Designing a minibinder against ubiquitin-like protein 3

A histidine sits on a strand of ubiquitin-like protein 3, in a site formed by neighbouring strands and loops. Its ring can both touch nonpolar side chains and form hydrogen bonds. We follow a 68-residue minibinder against this target, comparing each mutant with the template, the best design so far. Every structure and outcome here comes from computer prediction rather than from an experiment.

The target sequence is: MSSNVPADMINLRLILVSGKTKEFLFSPNDSASDIAKHVYDNWPMDWEEEQVSSPNILRLIYQGRFLHGNVTLGALKLPFGKTTVMHLVARETLPEPNSQGQRNREKTGESNCCVIL

The starting binder is: QEFSLEYIRYMYEIVLERANGGRRRKFRSIYRRIMRAVRNRDRKTIKRLMRQFMEMFIDFLEELDLNQ

Predicted starting complex, target first:
């Protein structure tokens, strides 16, 4: 069945740091955030030891780069009918006090800077 | 399990391409320890070191993402 992925779906093989893998089908309209949420909500039974507390700490890595949450699979132009490998990793993000200078509440400018690249 | 080892090699080559010398040496050290554990068939050490390698790799990619 993996070689017969539906023509309008993308097959992702997700790899955990433990080495465990599982394949999931997604549409080109699914974003990295959508994928993380879906996997969290449909967490495989054999991944019990890797269970996470929230979908928000799940990140996808493709071709050696983290995917932004808003990136869709369609934007990556992944081949239909083939399996694409990505890492699924858990990166717990501590509540950031915004740059740690203690008086570090001024992150508004940083957000705008990140948009540029 | 064989898949995991092949994937570690893949990630190590990304490190060799994108990391500086200090970072490369850290990855090389753990990579060689993994290969030794494989030769010794020490499954417990393999699992532990592969997880450590993966975590170091994710940290490295996060740093690259922030510094590009």

At the outset, the binder's F3, in a loop, touches target I15. From helix 1, binder Y7 rests against target V85 and H87 and hydrogen bonds to that histidine. Helix 3 lays M54, I58 and L61 across a largely nonpolar target surface, while its D59 and E62 form salt bridges with target R91.

The first mutant is I58T, and the predicted change in binding is a decrease. Binder I58 lies against target F66, V89 and R91; with threonine, the binder has no reliable placement. A smaller, polar side chain probably suits this greasy patch poorly.

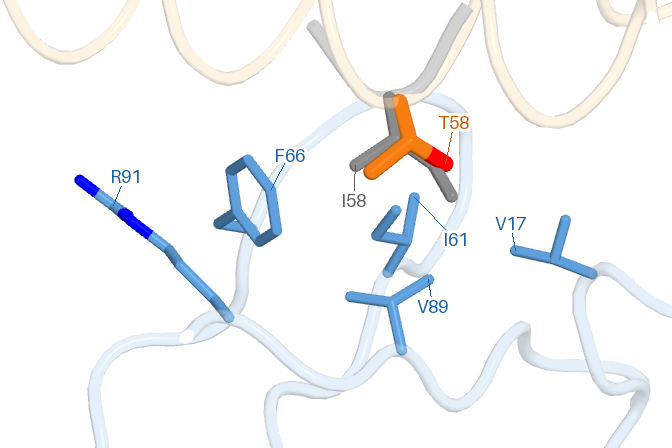
I58T near target F66, V89 and R91, with the old side chain gray, the new one orange and target residues blue. Throughout, dashed lines are the polar contacts of just the one model drawn; some don't hold up in repeat predictions, and the text doesn't count them.

With F3V, the predicted affinity is far higher than the template's. Valine keeps the contact with target I15 and adds G19, perhaps because a compact side chain lets the loop approach closely. The binder resettles: its I58 and L61 leave target F66, I58 reaches target H87, and binder D65 meets target F66 and R59. This mutant becomes the template.

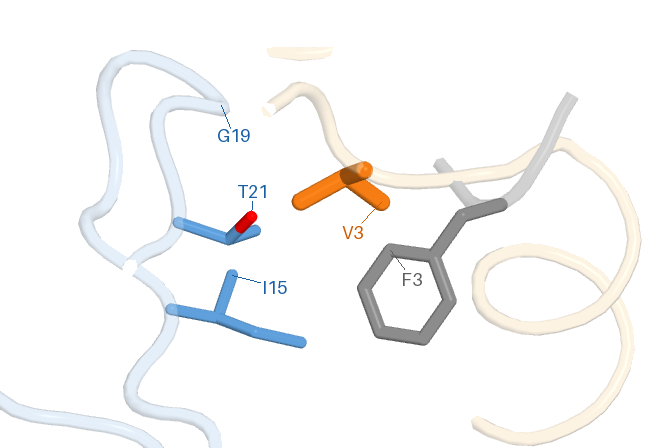
F3V with target I15, G19 and T21.

K26W+F57Q renders the binder much less potent in the prediction. Binder position 26, in helix 2, has no lasting contact either way. Binder F57 touches target H87 but glutamine does not, and binder I58 loses the histidine too. The missing ring is the likelier cause, though the pair is not separated.

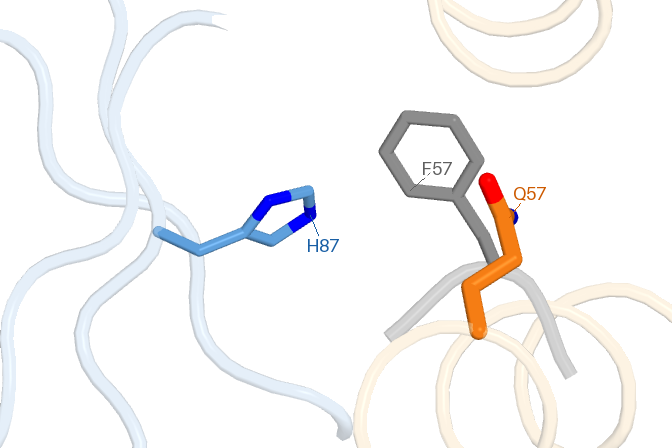
F57Q with target H87.

For Q1R, computed affinity stays about flat. The binder's first residue goes from grazing target G19, K20 and T21 to forming backbone hydrogen bonds with T21. However, arginine brings positive charge near target R13, and binder D65 loses its salt bridge to target R59. These effects may cancel, and the template stays.

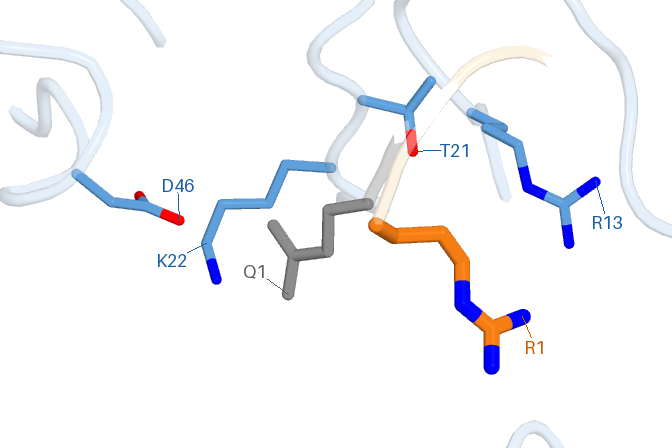
Q1R with target R13 and T21.

M54Y+F57Q gives a large predicted decrease in binding. Binder M54 spans target V17 and H87, whereas tyrosine keeps only V17, and Q57 again misses the histidine. Losing cover over H87 plausibly matters, but neither substitution can be blamed alone.

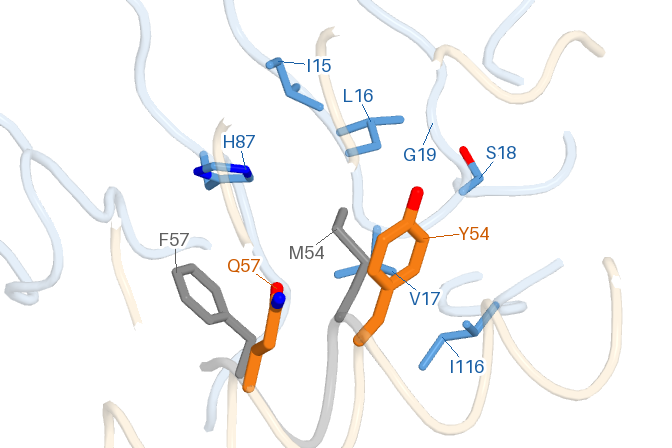
M54Y+F57Q with target V17 and H87.

The S29R mutant's modelled affinity is about the same as the template's. The binder moves somewhat, but neither side chain at this helix 2 position engages the target consistently. Serine stays.

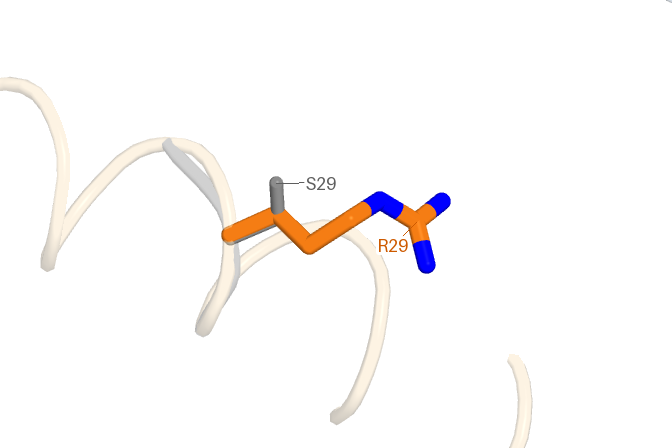
S29R, with no target residue near enough to draw.

Y7W is expected to make the binder much less potent. Tryptophan still touches target V85 and H87, but loses tyrosine's hydrogen bond to H87 and its contact with target I15. Binder V3 also leaves I15, and binder I58 leaves target I61 and H87. The larger ring seems to disturb the fit without replacing the hydroxyl.

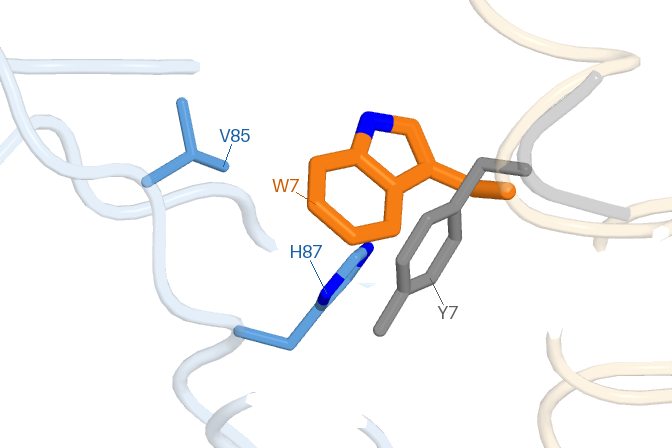
Y7W with target V85 and H87.

With L61M+E62Y, predicted affinity is roughly level. Binder M61 keeps leucine's contacts with target I61 and G64 and adds F66. Binder Y62 gives up the salt bridge to target R91, though it still touches that residue and adds target V89. Extra nonpolar contact may offset the lost charge pair. Neither substitution is kept.

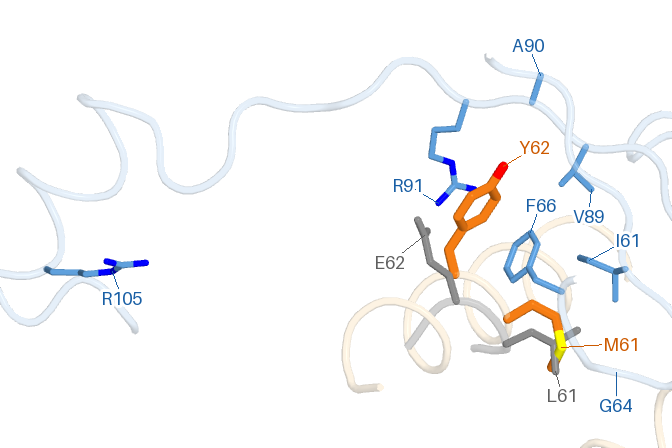
L61M+E62Y with target I61, G64, F66, V89 and R91.

For Y7I+K26E, the computed change is a steep decrease in binding. Binder I7 retains target I15 but loses V85 and H87, hydrogen bond included. Binder position 26 again stays clear of the target, so suspicion falls on leaving the histidine without a polar partner.

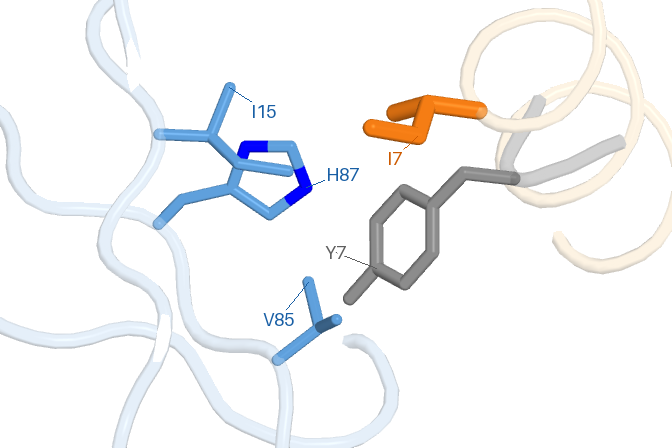
Y7I with target I15, V85 and H87.

The predicted affinity of M54A+D59E is far below the template's. Binder A54 touches target V17 but no longer H87, and binder E59, despite keeping its charge, loses the salt bridge to target R91. Binder V3 also comes away from target I15 and G19. Either substitution could be responsible.

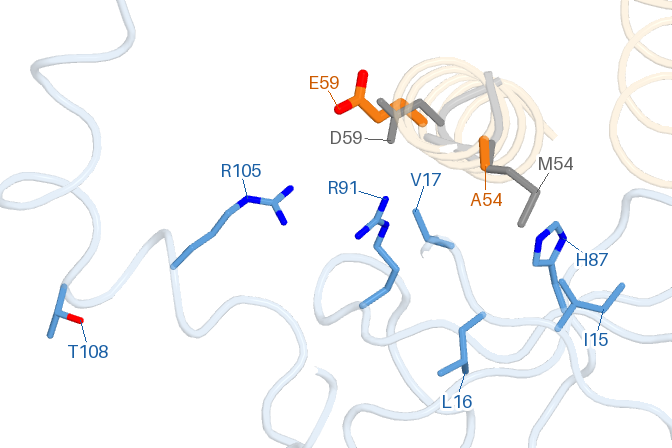
M54A+D59E with target V17, H87 and R91.

L61Q leaves the binder far less potent, by prediction. Binder L61 sits against target I61 and G64; with glutamine, no convincing arrangement of the complex emerges. An amide is probably costly to bury where leucine fits and methionine appears tolerated.

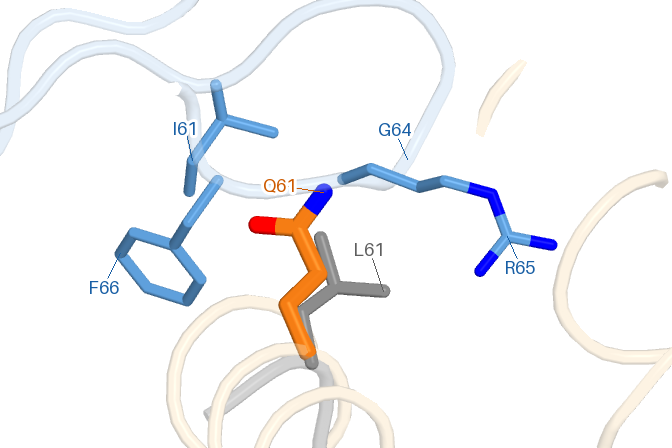
L61Q with target I61, G64 and F66.

With V3E+M50E, modelled affinity goes down. Binder E3 trades target I15 and G19 for a salt bridge to target R13, while binder position 50 has no regular contact before or after. As the binder moves, its Y7 loses the hydrogen bond to target H87. The new charge pair apparently does not repay the losses, although M50E may contribute.

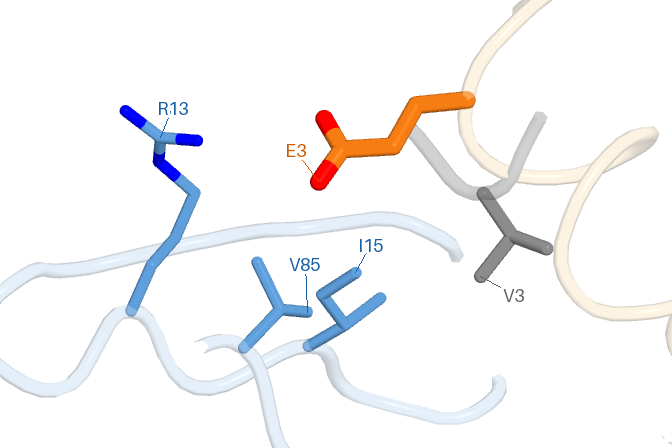
V3E with target R13 and I15.

I58G brings a large decrease in predicted binding. In this template, binder I58 touches target I61, H87, V89 and R91. With glycine, the binder cannot be positioned with confidence, probably because the substitution empties the middle of the interface and loosens helix 3.

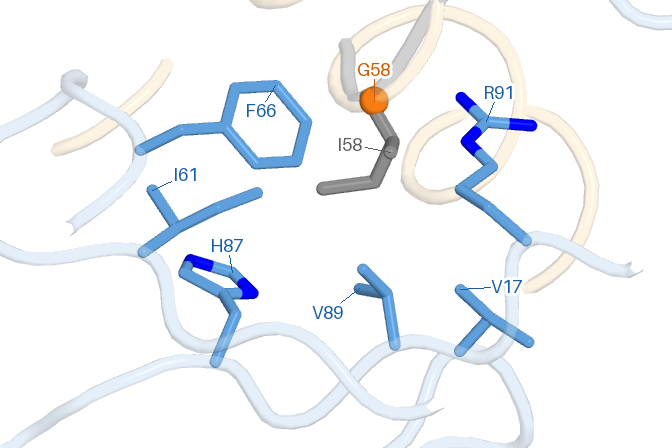
I58G with target I61, H87, V89 and R91.

For V3L, computed affinity is much lower than the template's. Leucine holds neither of valine's target partners, I15 and G19. Since phenylalanine also fares worse here, the position seems to favor a short, branched shape over mere greasiness.

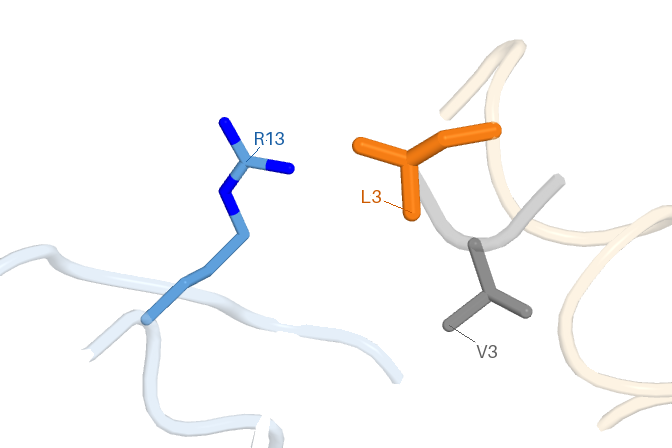
V3L with target R13.

I58M is predicted to render the binder far less potent. Methionine keeps target V89 and R91 and gains F66, but loses I61 and H87, and the binder adopts a different orientation. Together with threonine and glycine, this suggests that isoleucine's shape matters as well as its nonpolar character.

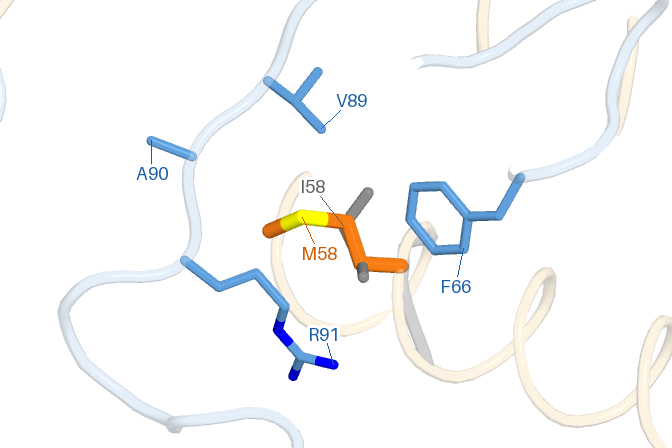
I58M with target F66, V89 and R91.

With F57Y, predicted affinity goes up. Both rings at this binder position lie against target H87, and no new hydrogen bond appears, so the contacts do not explain the gain. The mutant becomes the template.

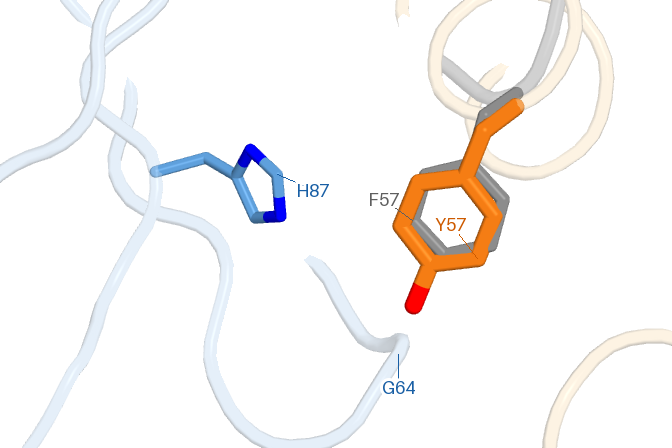
F57Y with target G64 and H87.

For Y7Q+M11D, the modelled change in binding is an increase. Binder Q7 keeps only target I15, surrendering V85 and H87. One helical turn along, binder M11 merely brushes H87, but D11 hydrogen bonds to it. Binder M54 gains contact with the histidine as Y57 loses it. Aspartate plausibly takes over tyrosine's polar role, which would explain the contrast with the earlier position 7 mutants, but the credit belongs to the pair. Both substitutions enter the template.

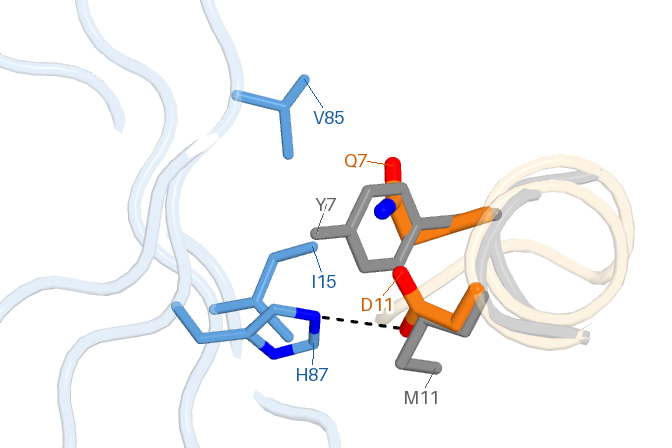
Y7Q+M11D with target I15, V85 and H87.

The R51L mutant's expected affinity is about the same as the template's. This helix 3 position swaps target V17 for S18, while binder I58 and E62 gain contact with target H87 and R91 respectively. The extra contacts bring no clear benefit, and arginine stays.

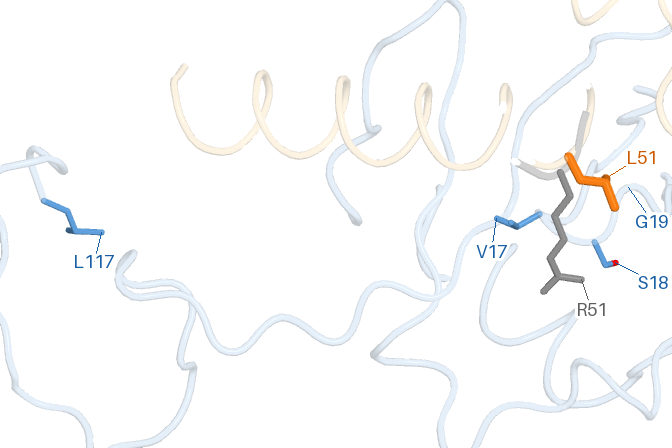
R51L with target V17 and S18.

The best design overall carries F3V+Y7Q+M11D+F57Y. It has a confidently modelled interface and is predicted to bind far better than the start.

Its sequence is: QEVSLEQIRYDYEIVLERANGGRRRKFRSIYRRIMRAVRNRDRKTIKRLMRQFMEMYIDFLEELDLNQ

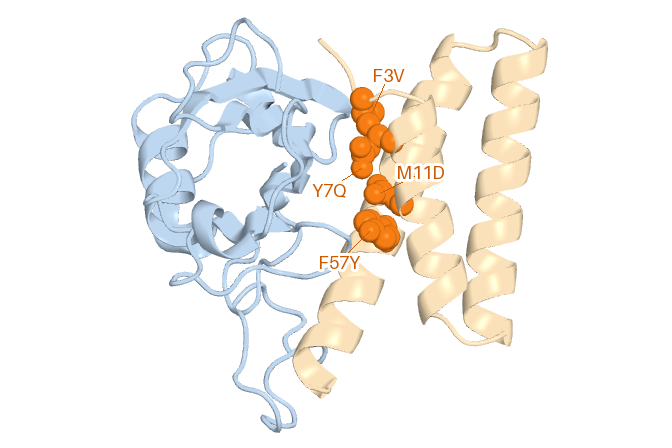
The final complex, with the target pale blue, the binder pale orange and side chains that differ from the start as orange spheres.

The predictions favor a binder that gives target H87 both a hydrogen bond partner and nonpolar company, here binder D11, introduced with Q7, and M54. They favor valine at binder position 3, against target I15 and G19, where the final design also makes a backbone hydrogen bond. On helix 3, they favor isoleucine at 58 against target I61 and V89, and a nonpolar side chain such as leucine at 61 against target I61, G64 and F66. Tyrosine is preferred at binder position 57, for unclear reasons. Binder D59 and E62 complement target R91, although the latter salt bridge can be traded away in combination with L61M.

The predictions argue against longer side chains at binder position 3, shrinking or reshaping 58, putting a polar residue at 58 or 61, and removing the histidine's hydrogen bond partner without supplying another. The substitutions tried at binder positions 1, 29 and 51 make little predicted difference.